Designing a minibinder against a DinB-like protein

The target was a DinB-like domain-containing protein from the Terrabacteria group.

Target sequence: MRPIDQEVFQRFQTLTKAYWQALDMAVQQNSDKELRQEPRGGGRDVTGIVRHLLDSDAGYLSALGRRLKKSPEIELDEERDLTRQAVLNALAAAMHGERPERGPRGGMIWKPRYFVRRLAWHVLDHVWEIENRVM

Starting binder: DYDEVFKELLKAVERIIRKGSADEGDMEQIKRLIKKIEALMKTEKNESIKAILKFMKAIALDILQDFLESNDKNQ

Backbone model:
Amino acid sequence: MRPIDQEVFQRFQTLTKAYWQALDMAVQQNSDKELRQEPRGGGRDVTGIVRHLLDSDAGYLSALGRRLKKSPEIELDEERDLTRQAVLNALAAAMHGERPERGPRGGMIWKPRYFVRRLAWHVLDHVWEIENRVM
Amino acid sequence: DYDEVFKELLKAVERIIRKGSADEGDMEQIKRLIKKIEALMKTEKNESIKAILKFMKAIALDILQDFLESNDKNQ
């Protein structure tokens, strides 16, 4: 298994920190605001979007072959910090070639570049959602 | 404008993910988007919007660099 080099690793770190900063700023500016309901009803509020992103991140880590263990009653801020540290740890492991060849069920494991791109796109999509639904 | 640039980038990134790779046309679009993002960054005063613009630039640059690295590897 060929590890990612340090230049690629640093670029992935820069990208992930940029999207965390953008997400955190968008949440900070809008956390006490209401979001418009979708035309067919429903839609998540800002806290719900944050929870959805953290759940998705855990899924993306699993697709990379890494399991994130969380207490069932974990506080949102603690869950965010735990999840973000797991992302950084996964990128560091990829630089050292420390990732499994197959997932927990024997399936294909995502490449680190694909993992980073899916994370970034998902955050961008939900930042767009927040901005376009704020009342 | 900011909304149009944001929407265009979001669609471009999604399309590139679905295809599994970027082509020359995608890269011309990404280069144009980077220039538009940089122009918006020069005059933006809202700190949240500035952070979003930095993120948009970072993802666009990652896509461009990945494309360039793929072409260099074939040589």
């Amino acid at each position: 298994m060929r590890p990612i080099d340090q230049e690629v690793f640093q670029r992935f770190q820069t990208l992930t920190k940029a999207y965390w900063q953008a997400l955190d700023m968008a949440v900070q500016q809008n956390s006490d605001k209401e979001l418009r309901q979708e035309p067919r009803g429903g839609g998540r509020d800002v806290t719900g979007i944050v929870r959805h992103l953290l759940d998705s991140d855990a899924g993306y880590l699993s697709a990379l072959g890494r399991r994130l263990k969380k207490s069932p009653e974990i506080e949102l801020d603690e869950e965010r910090d735990l999840t973000r540290q797991a992302v950084l740890n996964a990128l560091a492991a990829a630089m050292h070639g420390e990732r499994p060849e197959r997932g927990p069920r024997g399936g294909m494991i995502w490449k680190p570049r694909y993992f980073v791109r899916r994370l970034a796109w998902h955050v961008l999509d939900h930042v767009w959602e927040i901005e376009n639904r704020v009342m | 404008d900011y909304d149009e640039v944001f929407k265009e980038l979001l669609k471009a990134v999604e399309r590139i993910i679905r295809k599994g790779s970027a082509d020359e046309g995608d890269m011309e679009q990404i280069k144009r988007l980077i220039k538009k993002i940089e122009a918006l960054m020069k005059t933006e005063k809202n700190e949240s919007i500035k952070a979003i613009l930095k993120f948009m630039k970072a993802i666009a640059l990652d896509i461009l660099q990945d494309f360039l690295e793929s072409n260099d590897k074939n040589q």

All structures and outcomes below were predicted by computation, not measured.

1. Y2N+S48T altered binder Tyr2, which hydrogen-bonded to target Glu131, and Ser48, which lay against target Met25 and Gln29. The pair was predicted to have little effect on binding and was not kept. Asn2 lost touch, while Thr48 reached the target's Ala26 and hydrogen-bonded to Gln29, perhaps compensating.

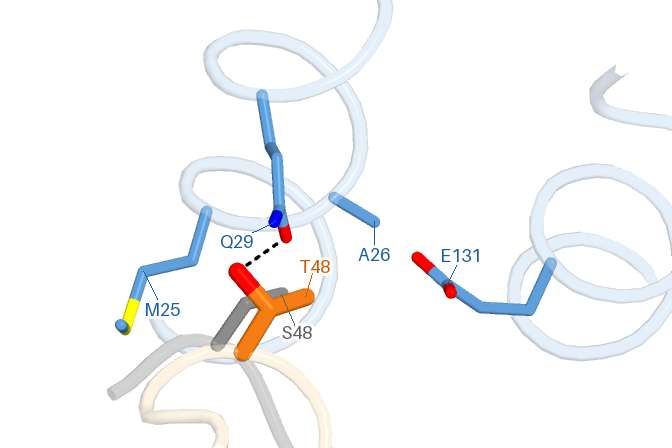
S48T beside target Met25, Ala26, Gln29 and Glu131, with the old side chain gray, the new one orange and target residues blue. Here and below, any dashes link polar atoms that lie close in one sampled model; the text goes by what most predictions agree on, which may be fewer bonds.

2. F6W+N46P replaced Phe6, which rested on target Leu124, Val127 and Trp128, and Asn46, a binder loop residue grazing target Gln29. For predicted binding, the variant was harmful. Trp6 extended to Glu131 while binder Tyr2 lost its hold there, suggesting that the larger ring displaced its neighbor. Pro46 made no lasting contact.

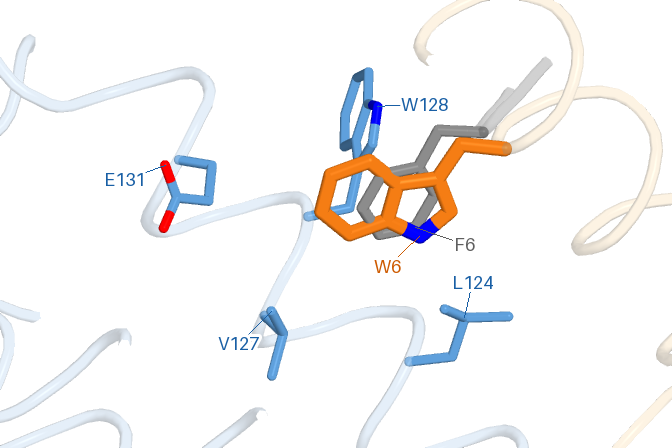
F6W with target Leu124, Val127, Trp128 and Glu131.

3. F6E+I59L changed the same phenylalanine and binder Ile59, which touched target Ala120. In a word, the prediction was better, and this became the best design so far. Leu59 spanned the target's Leu15 and Ala120, plausibly filling that nonpolar patch more fully. Glu6 still met Leu124 and Trp128 but brought a like charge near Glu131, so its contribution was unclear.

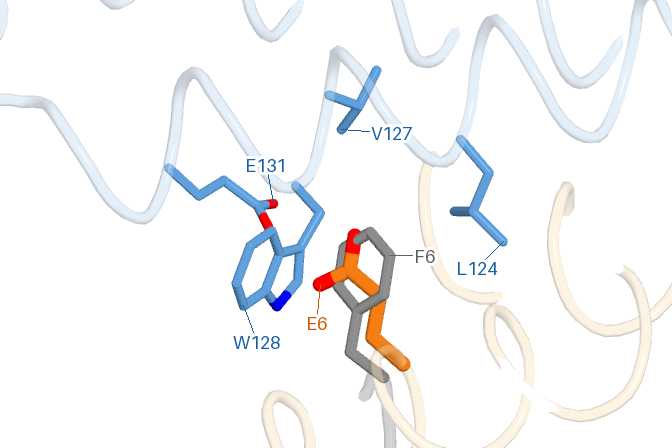
F6E with target Leu124, Val127, Trp128 and Glu131.

4. I17V+I63E+D66K involved Ile17, nestled among target Tyr114, Arg117, Arg118 and Trp121; Ile63, which brushed Arg117; and Asp66, salt-bridged to Arg113 and Arg117. The swaps were predicted to weaken binding greatly, and the binder could not be placed reliably. A lysine facing arginines was a likely liability, though the other swaps may have shared the blame.

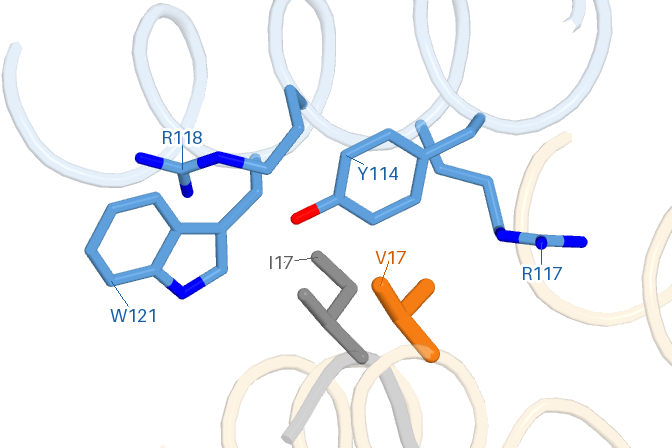
I17V with target Tyr114, Arg117, Arg118 and Trp121.

5. Y2K+E6F+D62F removed the tyrosine bonded to target Glu131, restored Phe6 beside target Leu124 and Trp128, and replaced Asp62, which paired with target Arg11, Arg113 and Arg117. For binding, the combination was computed to be harmful. Lys2 shifted to Trp128, and Phe62 lay against the target's Arg11, Phe12, Leu15, Val116 and Arg117. The added packing apparently did not offset the lost polar bonds and looser contacts at binder Leu9 and Leu10.

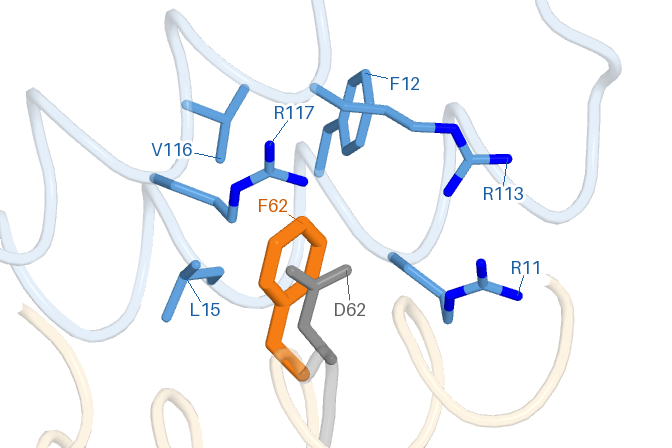
D62F with target Arg11, Phe12, Leu15, Arg113, Val116 and Arg117.

6. E47I+K73Y changed Glu47, which skimmed target Met25, and Lys73, a binder loop residue with no stable contact. The predicted verdict was worse. Ile47 settled against Met25 and Tyr73 stayed clear of the target, so the contacts did not explain the loss.

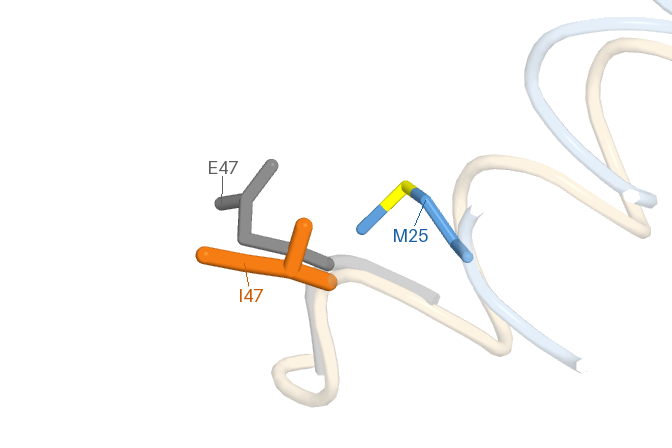
E47I with target Met25.

7. E6M+I17L+I52E altered Glu6 by target Leu124 and Trp128, Ile17 in its site around target Trp121, and Ile52, which lay on target Val127 and Glu131. The variant was predicted to weaken binding. Met6 kept the same packing, but Leu17 lost the target's Arg118, and Glu52 placed a carboxylate near Glu131. Repulsion there may have contributed, as binder Tyr2 also lost its bond to Glu131.

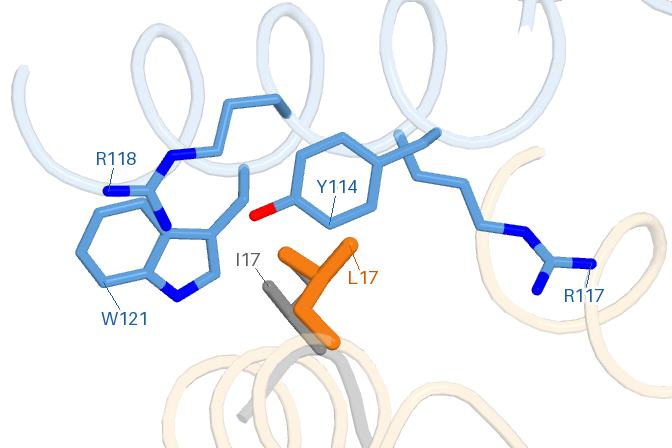
I17L with target Tyr114, Arg117, Arg118 and Trp121.

8. F55A+K73D replaced the noncontacting Lys73 and binder Phe55, whose ring sat among target Leu15, Ala18, Tyr19, Ala22, Ala120, Val123 and Leu124. For modelled binding, this was very harmful. Ala55 reached only Tyr19 and Leu124, and Asp73 made no steady contact. Emptying the hydrophobic pocket was the likely cause.

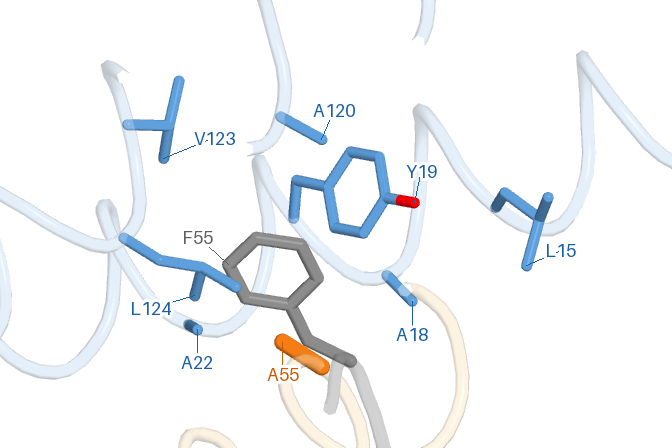
F55A with target Leu15, Ala18, Tyr19, Ala22, Ala120, Val123 and Leu124.

9. E47H+L59I changed Glu47, at the edge of target Met25, and Leu59, which bridged target Leu15 and Ala120. The prediction came out far worse. His47 remained peripheral, while Ile59 traded Leu15 for Leu124, and binder Phe55 also lost Leu15. Branching next to the backbone probably suited this site less well than leucine's shape.

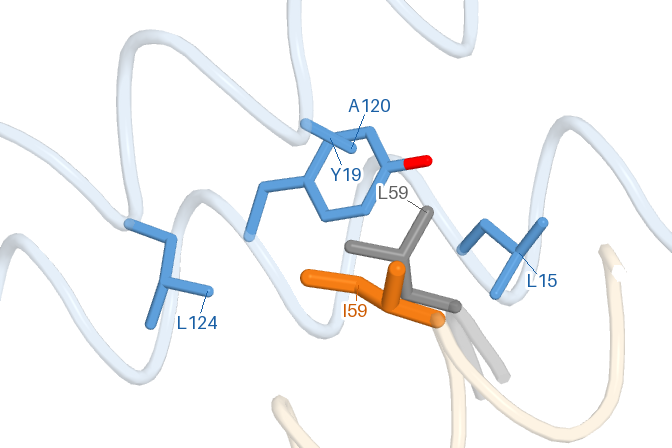
L59I with target Leu15, Tyr19, Ala120 and Leu124.

10. S48Y+K57Y replaced Ser48, which touched target Met25 and hydrogen-bonded to Gln29, and Lys57, which had no regular partner. The pair was predicted to improve binding and became the best design so far. Tyr48 covered the target's Met25, Ala26, Gln29 and Glu131, hydrogen-bonding to the last. Since Tyr57 stayed off the interface, this broader coverage was the more probable source of the gain.

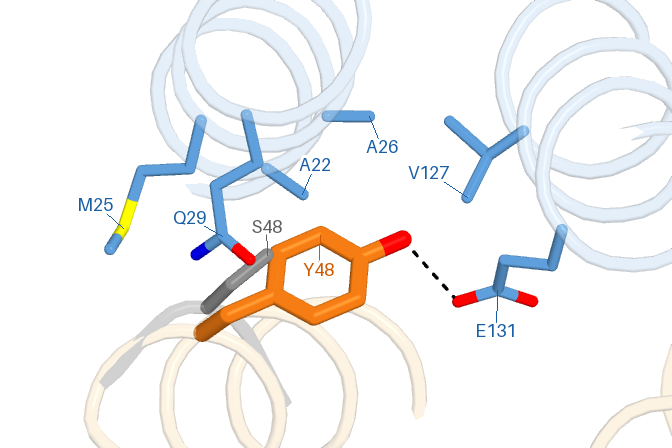
S48Y with target Ala22, Met25, Ala26, Gln29, Val127 and Glu131.

11. Y2H+A58V+D62V altered Tyr2, bonded to target Glu131; Ala58, which touched target Leu15; and Asp62, with its arginine salt bridges. For predicted binding, the variant was beneficial, and it became the best design so far. His2 preserved the hydrogen bond, Val58 met the target's Thr14, Leu15 and Ala18, and Val62 met Arg11, Phe12 and Leu15. Binder Tyr48 moved its hydrogen bond to target Asn30. Compact nonpolar packing around Leu15 may have outweighed the lost salt bridges, although no swap was tested alone.

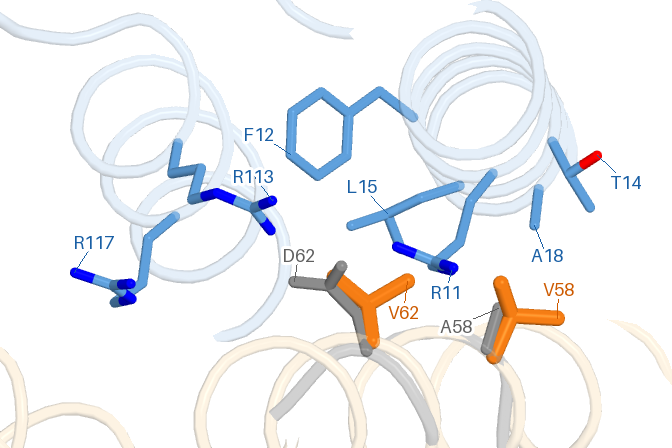
D62V and A58V with target Arg11, Phe12, Thr14, Leu15, Ala18, Arg113 and Arg117.

12. L59T+I63Y changed Leu59, on target Leu15 and Ala120, and Ile63, now resting on target Arg117. In short, the forecast was much worse. Thr59 only grazed Ala120. Tyr63 hydrogen-bonded to the backbone of Arg117, but binder Ile17 lost that residue and target Tyr114. An underfilled site at 59 and crowding from 63 were both plausible causes.

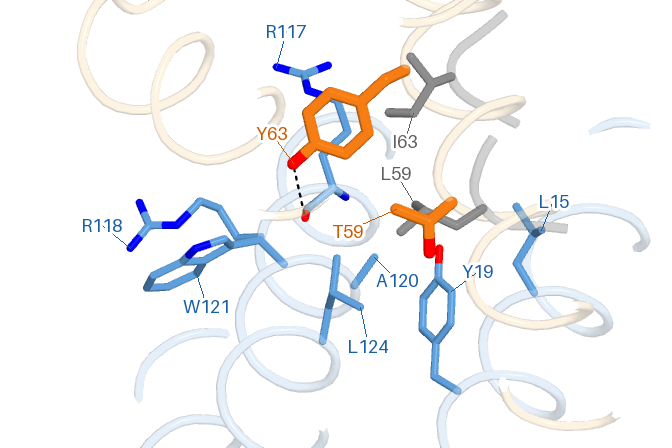
L59T and I63Y with target Leu15, Tyr19, Arg117, Arg118, Ala120, Trp121 and Leu124.

13. E6R+I52E replaced Glu6, which lay on target Leu124 and Trp128 near Glu131, and Ile52, which touched Val127 and Glu131. The swaps were predicted to weaken binding sharply. Arg6 formed a salt bridge with Glu131, whereas Glu52 again set a like charge beside it. The recurrence pointed toward an acid at 52 being costly, without clearing Arg6.

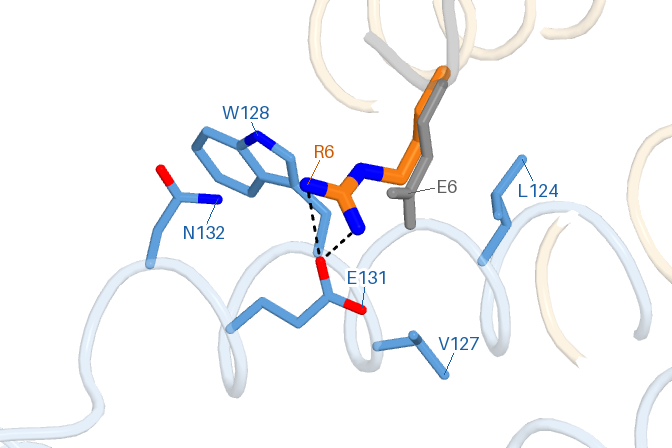
E6R with target Leu124, Val127, Trp128, Glu131 and Asn132.

14. E14R+F55H altered Glu14, which leaned on target Trp121, and the pocket-filling Phe55. For binding, the computed effect was severely harmful. Arg14 retained Trp121, but His55 lost the target's Leu15, Ala120 and Val123. The smaller, more polar ring probably fitted the hydrophobic pocket poorly.

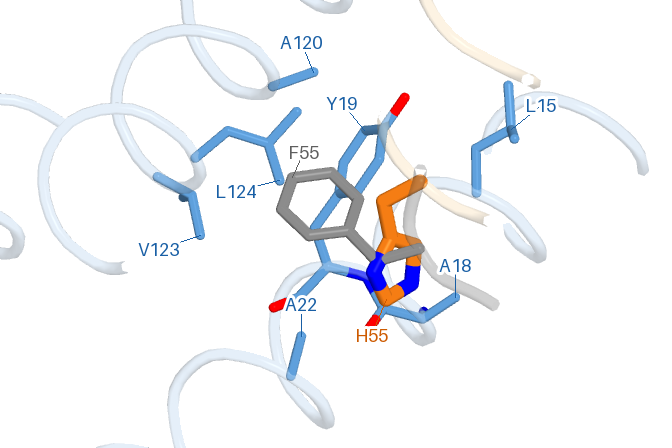
F55H with target Leu15, Ala18, Tyr19, Ala22, Ala120, Val123 and Leu124.

15. K7R+V13S changed Lys7, lying on target Trp128, and Val13, lying on target Trp121. In a word, the prediction was neutral, and the variant was not kept. Arg7 stayed on Trp128, while Ser13 scarcely reached Trp121, suggesting that the valine's contact counted for little.

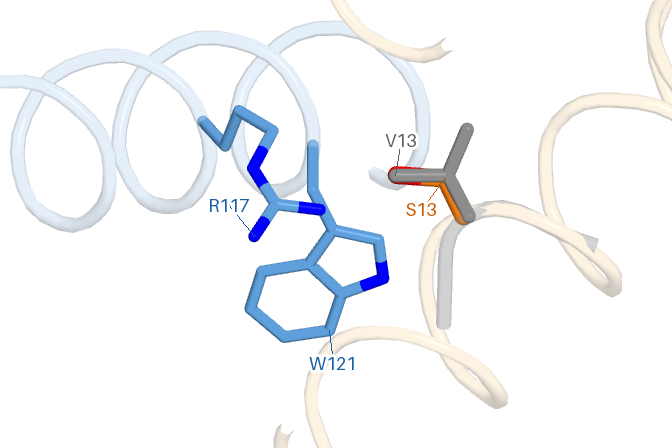
V13S with target Arg117 and Trp121.

16. F55A+I63Y took Phe55 out of its pocket and replaced Ile63 beside target Arg117. The pair was predicted to weaken binding greatly, and no dependable binding arrangement emerged. Both swaps had appeared in earlier steep losses, but the missing ring seemed the likelier main cause.

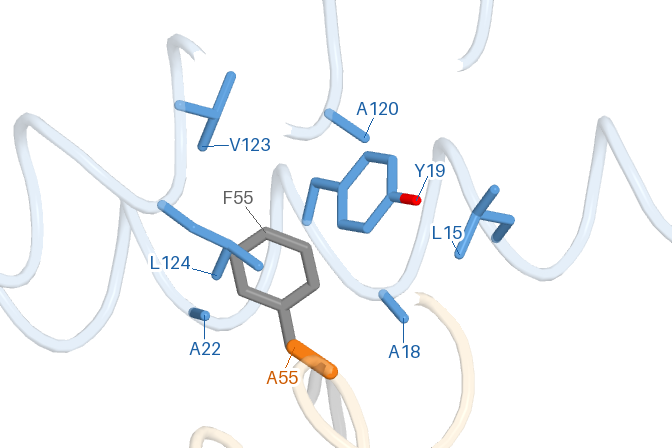
F55A with target Leu15, Ala18, Tyr19, Ala22, Ala120, Val123 and Leu124.

17. K7Q+I49R replaced Lys7, on target Trp128, and Ile49, which just reached target Glu131. For predicted binding, the change was inconsequential, and the best design so far stood. Gln7 still lay on Trp128, and Arg49 found no stable partner. Position 7 apparently needed no positive charge.

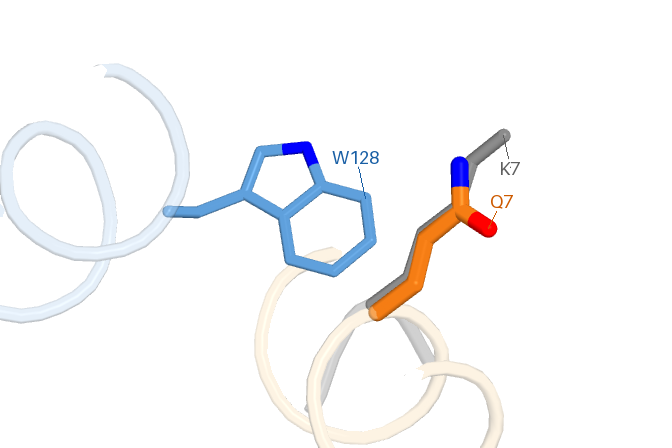
K7Q with target Trp128.

18. F55Y+E69D added a hydroxyl to the pocket ring and shortened Glu69, which was salt-bridged to target Arg11 and Arg113. The predicted verdict was far worse. Asp69 kept those bridges, and Tyr55 kept the pocket contacts while hydrogen-bonding to the backbone of target Ala120 and Leu124. Burying the hydroxyl may have cost more than these bonds returned, though the contacts alone did not explain the drop.

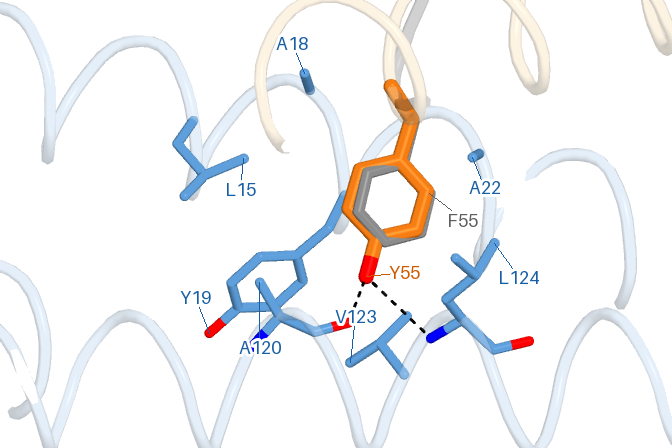
F55Y with target Leu15, Ala18, Tyr19, Ala22, Ala120, Val123 and Leu124.

The best design overall was variant 11, which carried Y2H+F6E+S48Y+K57Y+A58V+I59L+D62V. It was predicted to bind far better than the starting design, with a confidently modelled interface.

Final binder: DHDEVEKELLKAVERIIRKGSADEGDMEQIKRLIKKIEALMKTEKNEYIKAILKFMYVLALVILQDFLESNDKNQ

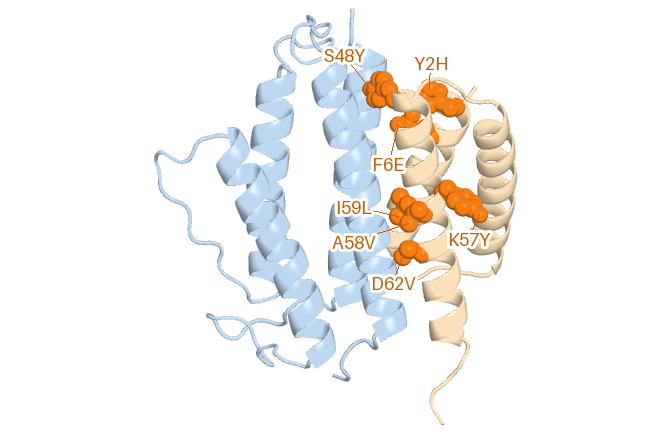
The final complex, with the target pale blue, the binder pale orange and side chains that differ from the start as orange spheres.

The predictions favored a nonpolar core on the binder's third helix, though swaps always came in groups and individual roles were inferred. Phe55 filled the pocket between the target's Leu15–Ala22 and Ala120–Leu124 stretches, and every variant with alanine, histidine or tyrosine there fared far worse. Around target Leu15, the preferred side chains were leucine at 59, rather than isoleucine or threonine, and valine at 58 and 62.

At one end of this core, the predictions favored tyrosine at 48 across target Met25, Ala26 and Gln29, with nonpolar Ile52 and a hydrogen-bonding residue at 2 by target Glu131. At the other, they favored retaining Ile17 against target Tyr114 and Trp121, and the acids Asp66 and Glu69 facing the target's arginines. Binder positions 7, 13 and 49 appeared tolerant. The changes to avoid, on these predictions, were any loss of Phe55, an acid at 52, tyrosine at 63 and a positive charge at 66.